Mutations in a minibinder against flavodoxin

Target, flavodoxin: MSKITIVYWSGTGNTENIANLVAAGAREAGAEVTMLQPWDTNAEELAACEKIAFGCPAMGDEQLESEDFQPLWDSVKDQLKDKKIVLFGSYNWNSGEWMDLWAQEASQLGANLVADGLAILDSPEAGSDEEAAAKDLGAALAKA

Starting minibinder: KSMRQRIIEAYRPLLQEYAARFSALRRAGASEAELDALWEEMEADAVASGYDPEIVRPLVEHSGYLNF

A model of the two together, with the target as the first chain:
């Protein structure tokens, strides 16, 4: 049984909706999923995880959320070498560039990005390609 | 938990109402002016509800149109 930790930040719920679909896809693929927000965990706990899904929306000028999520990411990012991870998040104003930058950073740090970072405009609607992509992301991490 | 997150939780009903309206306008192809007008409406609503617009404005400006 694969164990997956999903750690995410969400304000009004868009990224949380994606996180729930990632969890559903991972569970359907047979994984045990723990859902955490940044204040529920720390670098030592995350570094001990085998598979992590990180979720954060685009904030400011193509940045991660600065008050809760970025400090957690900064605390653990140097311990992600060879770790199986996926990245996801929501945007509504720009072009998804924060996800490209974030995935590039993770790859340069040596993380094993199991799939392309998932950037969804607003929130995934029921029956949409975006909903399916979020579930597929979770399933891919579970099978990795 | 940061002060930003505590503020978001306190203001959540207001923020969620306007996030849905921003999303609907953006999907309809609204202009920058239309989005800015909704933004001004949200700030006025916050003030009328007793919320501090100086706290709301940075959330809005740094997050785009409430994409949290």
């Amino acid at each position: 049984m694969s164990k997956i930790t999903i750690v995410y930040w969400s304000g009004t719920g868009n990224t949380e909706n994606i996180a729930n679909l990632v969890a559903a896809g991972a569970r359907e693929a047979g994984a045990e999923v723990t859902m955490l927000q940044p204040w529920d965990t720390n670098a030592e706990e995350l570094a001990a995880c085998e598979k992590i899904a990180f979720g954060c929306p685009a904030m400011g000028d193509e940045q991660l959320e600065s008050e809760d999520f970025q400090p957690l990411w900064d605390s653990v990012k140097d311990q992600l070498k060879d770790k199986k991870i996926v990245l996801f998040g929501s945007y509504n104003w720009n072009s998804g560039e924060w996800m490209d930058l974030w995935a590039q950073e993770a790859s340069q740090l040596g993380a094993n990005l199991v799939a392309d970072g998932l950037a969804i405009l607003d929130s995934p609607e029921a029956g949409s390609d975006e909903e399916a992509a979020a579930k597929d992301l979770g399933a891919a991490l579970a099978k990795a | 938990k940061s002060m930003r997150q505590r503020i978001i939780e306190a203001y959540r009903p207001l923020l969620q109402e306007y996030a849905a309206r921003f999303s609907a306008l953006r999907r309809a192809g609204a202009s920058e002016a239309e989005l800015d007008a909704l933004w001004e409406e949200m700030e006025a609503d916050a003030v009328a509800s007793g919320y501090d617009p100086e706290i709301v404005r940075p959330l809005v400006e740094h997050s785009g149109y409430l994409n949290f």

All structures and binding outcomes here were computed rather than measured, and experiments might show something different.

1. L35P left predicted affinity about the same. In the binder's second helix, Leu35 rested against the target's Trp93, and proline did likewise, so either nonpolar side chain seemed adequate there. The starting design was retained.

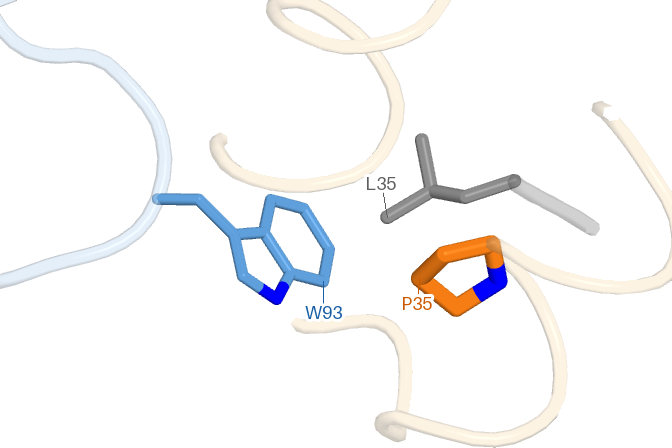
L35P beside the target's Trp93, with the old side chain in gray, the new one in orange and target residues in blue. Each close-up shows one of several predicted models, with close polar atoms joined by dashes; some don't hold up in repeat predictions, and the text doesn't count them.

2. S2H with S63I came out behind in the prediction. Of these two binder loop residues, Ser2 had touched the target's Glu67 and hydrogen-bonded to its Asp68 through both backbone and side chain, while Ser63 had lain against the target's Met59. The variant could not be placed reliably on the target, so its new contacts were unknown. Neither mutation was kept.

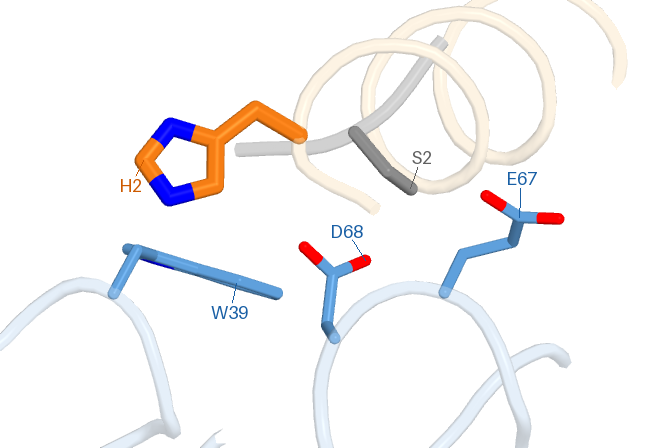
S2H near the target's Trp39, Glu67 and Asp68, with the variant laid onto the earlier design's pose.

3. R12H with R27H gave a large predicted loss and was discarded. In the binder's first helix, Arg12 had hydrogen-bonded to the backbone of the target's Gly11, and Arg27 had formed a salt bridge with the target's Asp122. Histidine is shorter and mostly uncharged, so it may have served neither role, but no dependable binding pose emerged to check this.

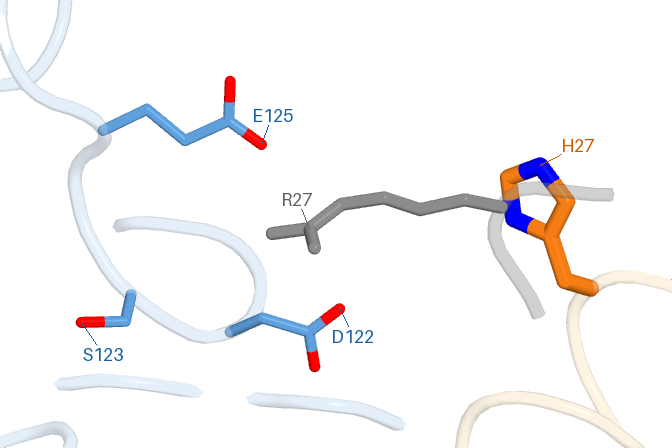
R27H with the target's Asp122, Ser123 and Glu125.

4. With R26I and Y65T, the modelled interface deteriorated. Arg26 in the binder's first helix and Tyr65 in its C-terminal loop had both leaned on the target's Trp93, and the tyrosine's backbone had hydrogen-bonded to the target's Asn92. Short, branched side chains may cover a tryptophan ring less well, although the variant's placement was too uncertain to tell. The starting design still stood.

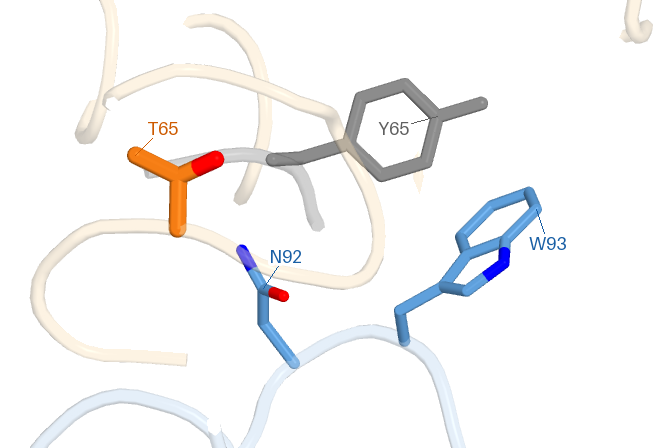
Y65T near the target's Asn92 and Trp93, with the variant superimposed on the earlier design's pose.

5. Q5M produced a predicted gain. Gln5, in the binder's first helix, had hydrogen-bonded to the target's Trp9 and touched its Trp39. Methionine gave up the hydrogen bond and settled against both tryptophans, suggesting that a flexible, nonpolar side chain suited this aromatic patch better than an amide. This variant became the best design so far.

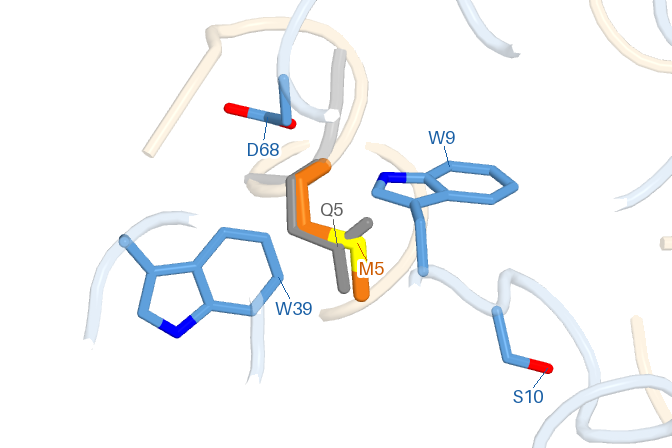
Q5M among the target's Trp9, Ser10, Trp39 and Asp68.

6. When A19Q and F68L were added, predicted affinity was much higher. In the binder's first helix, Ala19 had only grazed the target's Thr12, whereas the longer Gln19 lay against it and made a hydrogen bond. At the binder's C-terminus, Leu68 preserved the phenylalanine's packing with the target's Trp9, Gly11 and Thr12 and its backbone bonds to that threonine, but no longer reached the target's Met59. Elsewhere, the binder's Ser23 and Leu66 gained contact with the target's Asn92, and the binder's Asn67 bonded to the backbone of the target's Ser90. A smaller terminal side chain may have let the tail seat better, but the effects of the two mutations could not be separated. Both were carried forward with Q5M.

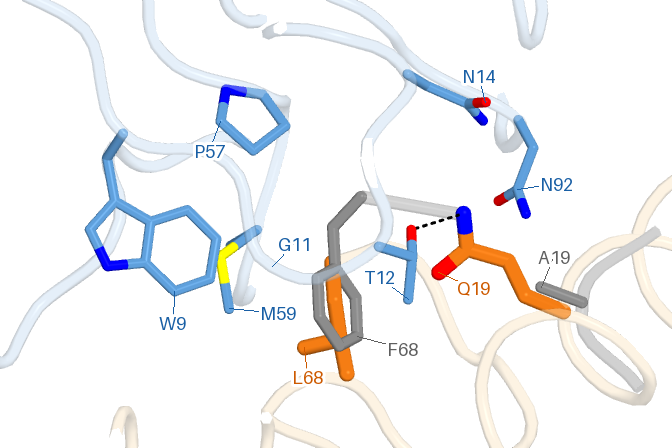
F68L and A19Q with target residues including Trp9, Gly11, Thr12, Met59 and Asn92.

7. I8K fell far behind the best design so far in the prediction and was dropped. Ile8, in the binder's first helix, had nestled against the target's Trp9 and Gly11. The lysine variant had no trustworthy pose, and one plausible cause was the cost of burying a charge at a nonpolar contact.

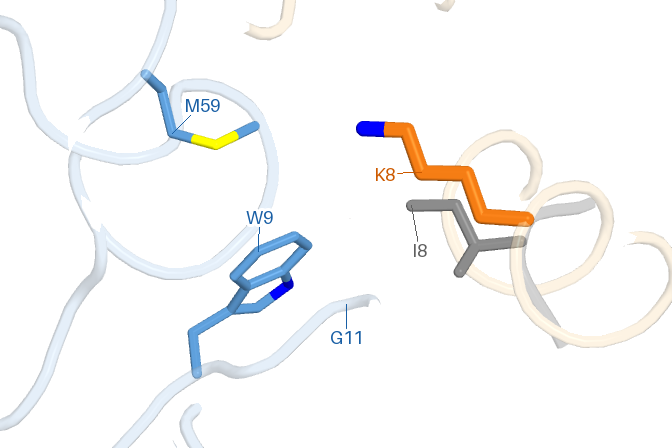
I8K with the target's Trp9, Gly11 and Met59.

8. Pairing L35P with H62A led to a predicted loss. Neither binder position had a consistent target contact in the best design so far. Now Pro35 met the target's Trp93, and Ala62, in the C-terminal loop, formed a backbone hydrogen bond with the target's Gly60. The binder's Phe22 and Arg26 also gained contacts, but its Ser23 and Leu66 let go of the target's Asn92, and its Leu68 stopped packing against the target's Gly11. Those losses may have outweighed the gains. The earlier neutral result for L35P pointed toward H62A, though it came from a different background. Neither mutation was kept.

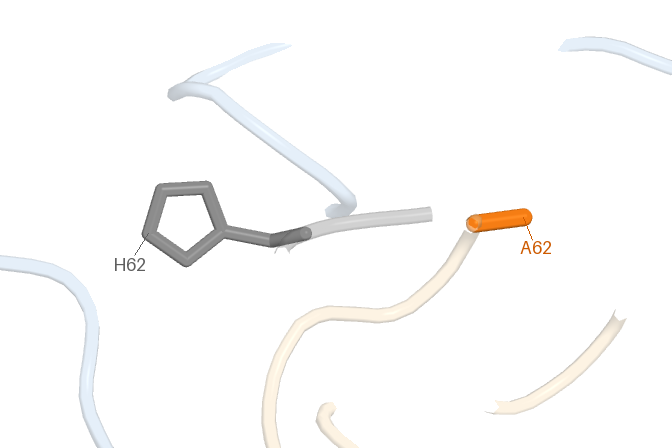
H62A, with the old binder laid onto the new pose and no target residue close enough to be drawn.

9. For K1F with Q19M, predicted affinity was much lower, and the pair was discarded. At the binder's N-terminus, phenylalanine touched the target's Trp39 as lysine had. The binder's Met19, however, lost the glutamine's hydrogen bond to the target's Thr12 and scarcely reached that residue. A new backbone bond from the binder's Arg4 to the target's Glu67 did not compensate. The missing amide was a plausible cause, although K1F could also have contributed.

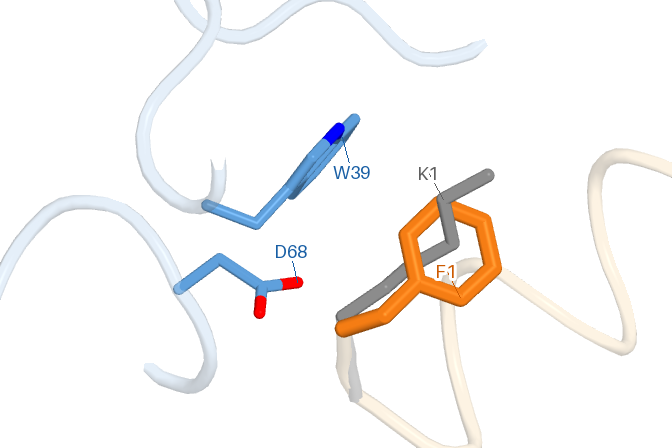
K1F with the target's Trp39 and Asp68.

10. R26G with Y65T made the modelled interface deteriorate. The binder's Thr65 still lay against the target's Trp93, but its Gly26, having no side chain, made only marginal contact with the ring. The tail also loosened: the binder's Asn67 lost its bond to the target's Ser90, and its Leu68 lost packing with the target's Trp9 and Gly11. Glycine may have weakened the first helix as well. The best design so far was unchanged.

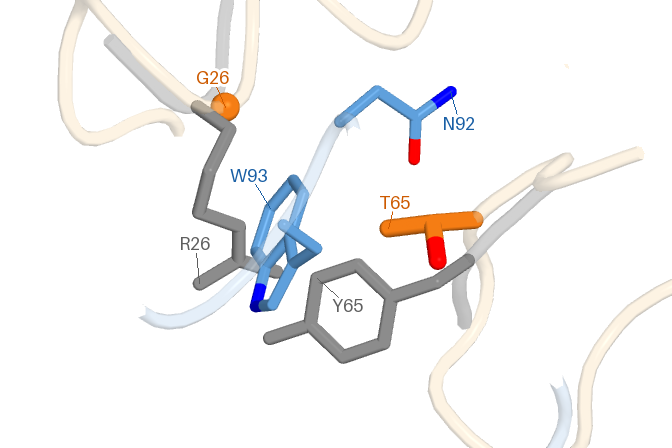
R26G and Y65T with the target's Asn92 and Trp93.

11. Q19R alone caused a large predicted loss and was not kept. Like glutamine, arginine touched and hydrogen-bonded to the target's Thr12, and it even added a bond to that residue's backbone. Farther along the helix, the binder's Ser23 lost its hydrogen bond to the target's Asp122, while the binder's Arg27 came against the target's Trp93. Accommodating the longer, charged side chain may have disturbed the fit of the neighbouring turns, despite the extra local bond.

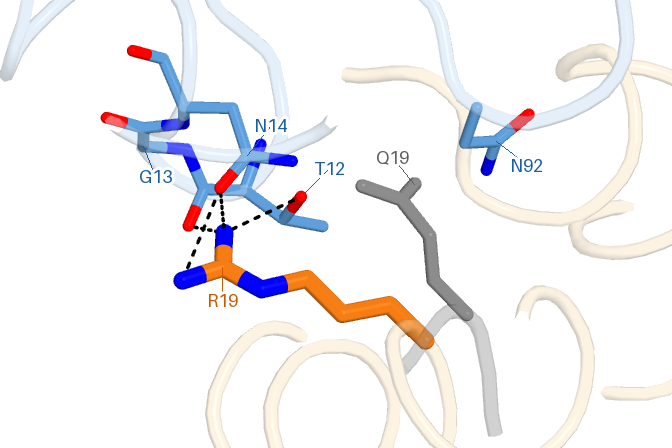
Q19R with the target's Thr12, Gly13, Asn14 and Asn92.

12. S23D with R26N came out far behind in the prediction. In the binder's first helix, Ser23 had touched the target's Asn92 and hydrogen-bonded to its Asp122. The new aspartate bonded to that asparagine but put a negative charge beside Asp122, probably causing repulsion. The binder's shorter Asn26 gave up the target's Trp93 and only brushed its Asn92 and Asp122, and the binder's Leu68 lost contact with the target's Trp9. Either mutation could have done harm, and both were dropped.

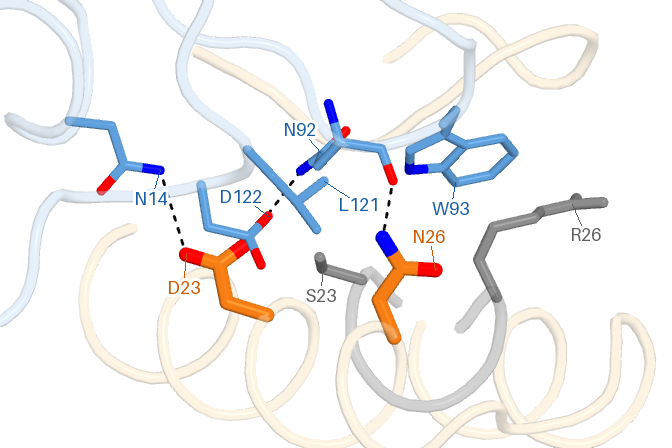
S23D and R26N with the target's Asn14, Asn92, Trp93, Leu121 and Asp122.

13. With S2K and R27I, predicted affinity was lower. The binder's Lys2 lay against the target's Glu67 and Asp68 and kept the backbone bond to the latter, but lacked the serine's side-chain bond. The binder's Ile27 lost both the arginine's salt bridge with the target's Asp122 and its contact with the target's Leu121. In addition, the binder's Arg4 traded a salt bridge with the target's Glu67 for a backbone bond, and its Ser23 left the target's Asn92. The loss of charge pairs may have mattered, and neither mutation was retained.

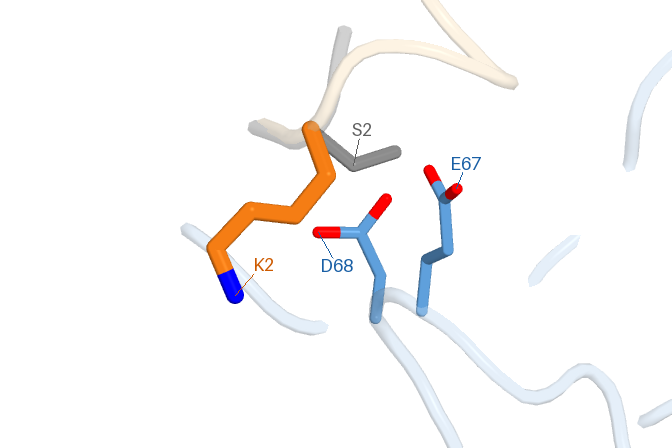
S2K with the target's Glu67 and Asp68.

14. S2D with L15T came out about level in the prediction. The binder's Asp2 made no lasting target contact, perhaps being repelled by the target's Glu67 and Asp68. In the first helix, Thr15 skimmed the target's Thr12 just as leucine had. The pose shifted: the binder's Arg4 lost bonds to the target's Ser66 and Glu67, and its Ile8 left the target's Trp9, while its Arg12 gained contacts with the target's Ser10, Thr12 and Gly13. These changes apparently offset one another, and the best design so far stayed in place.

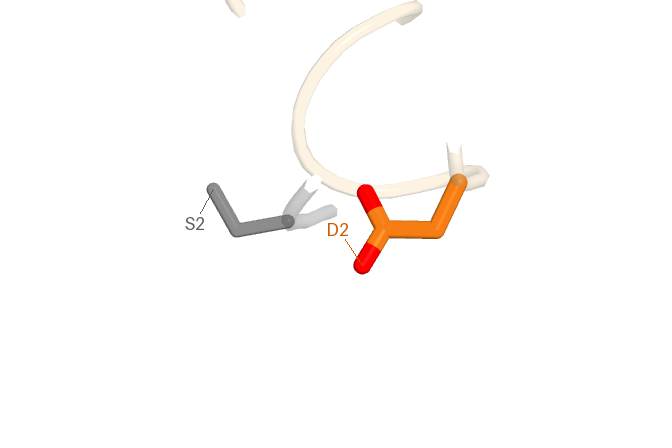
S2D, with the old binder overlaid on the new pose and no target residue near enough to be drawn.

15. Under Q16N and E61F, the modelled interface deteriorated sharply. Gln16, in the binder's first helix, had rested on the target's Thr12 and bonded to its backbone. Asparagine, one methylene shorter, hardly reached it. Binder loop position 61 had no consistent target contact before or after. The binder's Arg26 moved from the target's Trp93 to its Asn92 and Asp122, among other rearrangements. Lost reach at position 16 was the more direct explanation, though it was not tested alone. The pair was discarded.

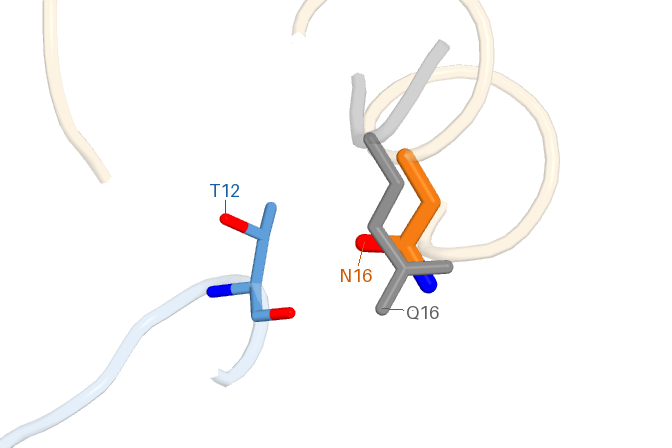
Q16N with the target's Thr12.

16. I55K with V60A improved the modelled interface, and both mutations were kept. Neither position 55, in the binder's third helix, nor position 60, in the loop after it, had a lasting target contact before or after. The binder's Glu61 newly touched the target's Gly60, which hinted at an indirect effect on the loop, but the contacts did not otherwise explain the gain.

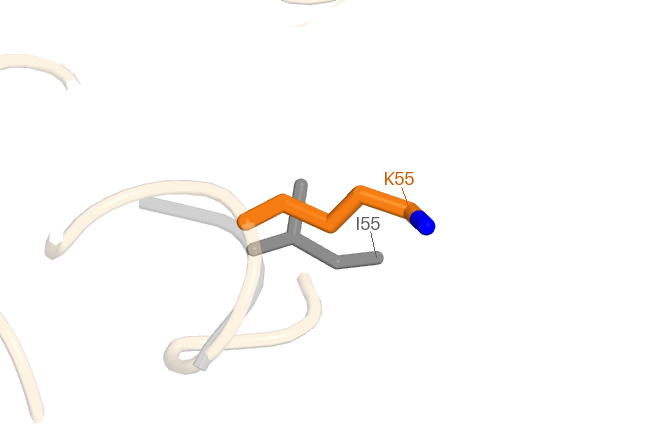
I55K, with no target residue close enough to be drawn.

The best design overall was variant 16, which carried Q5M, A19Q, I55K, V60A and F68L. It came out far ahead of the starting design in the prediction, and its interface was modelled with confidence.

Final minibinder: KSMRMRIIEAYRPLLQEYQARFSALRRAGASEAELDALWEEMEADAVASGYDPEKVRPLAEHSGYLNL

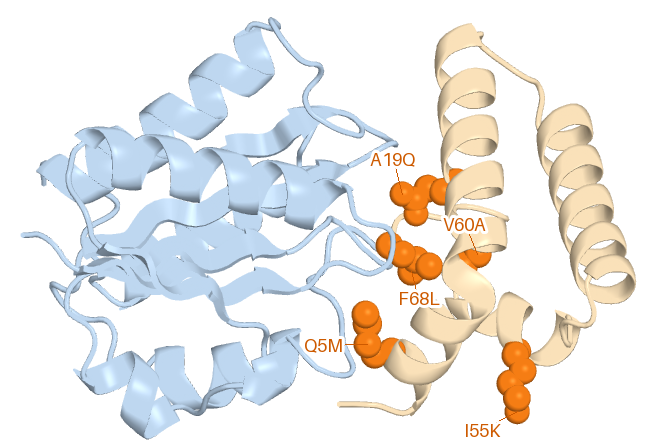
The whole final complex, with the target in pale blue, the binder in pale orange and side chains that differ from the start as orange spheres.

Against flavodoxin, the predictions favored a binder whose first helix and C-terminal tail carried most of the interface. Early in the helix they favored nonpolar side chains, with Met5 against the target's Trp9 and Trp39, and Ile8 against its Trp9 and Gly11. In the middle they favored hydrogen-bonding side chains of suitable length, with Arg12 reaching the backbone of the target's Gly11, and Gln16 and Gln19 reaching its Thr12. Farther along, the binder's small, neutral Ser23 bonded to the target's Asp122, and its long Arg26 and aromatic Tyr65 covered the target's Trp93. The binder's Arg27 lay against the target's Leu121, although its earlier salt bridge was absent from the final model.

In the favored tail, Leu66 and Asn67 engaged the target's stretch from Ser90 to Trp93, and Leu68 fitted against the target's Trp9, Gly11 and Thr12. The binder's Lys55 and Ala60 were favored as a pair without direct contact. At the other end, the binder's Ser2 and Arg4 met the target's acidic loop from Glu65 to Asp68, though one shifted pose did without the serine at no clear predicted cost.

The clearest things to avoid, each a large predicted loss on its own, were lysine at binder position 8 and arginine at 19. On the less direct evidence of paired mutations, the predictions also disfavored an acid at binder position 23, a shorter side chain at 12, 16, 26, 27 or 65, and methionine in place of the amide at 19.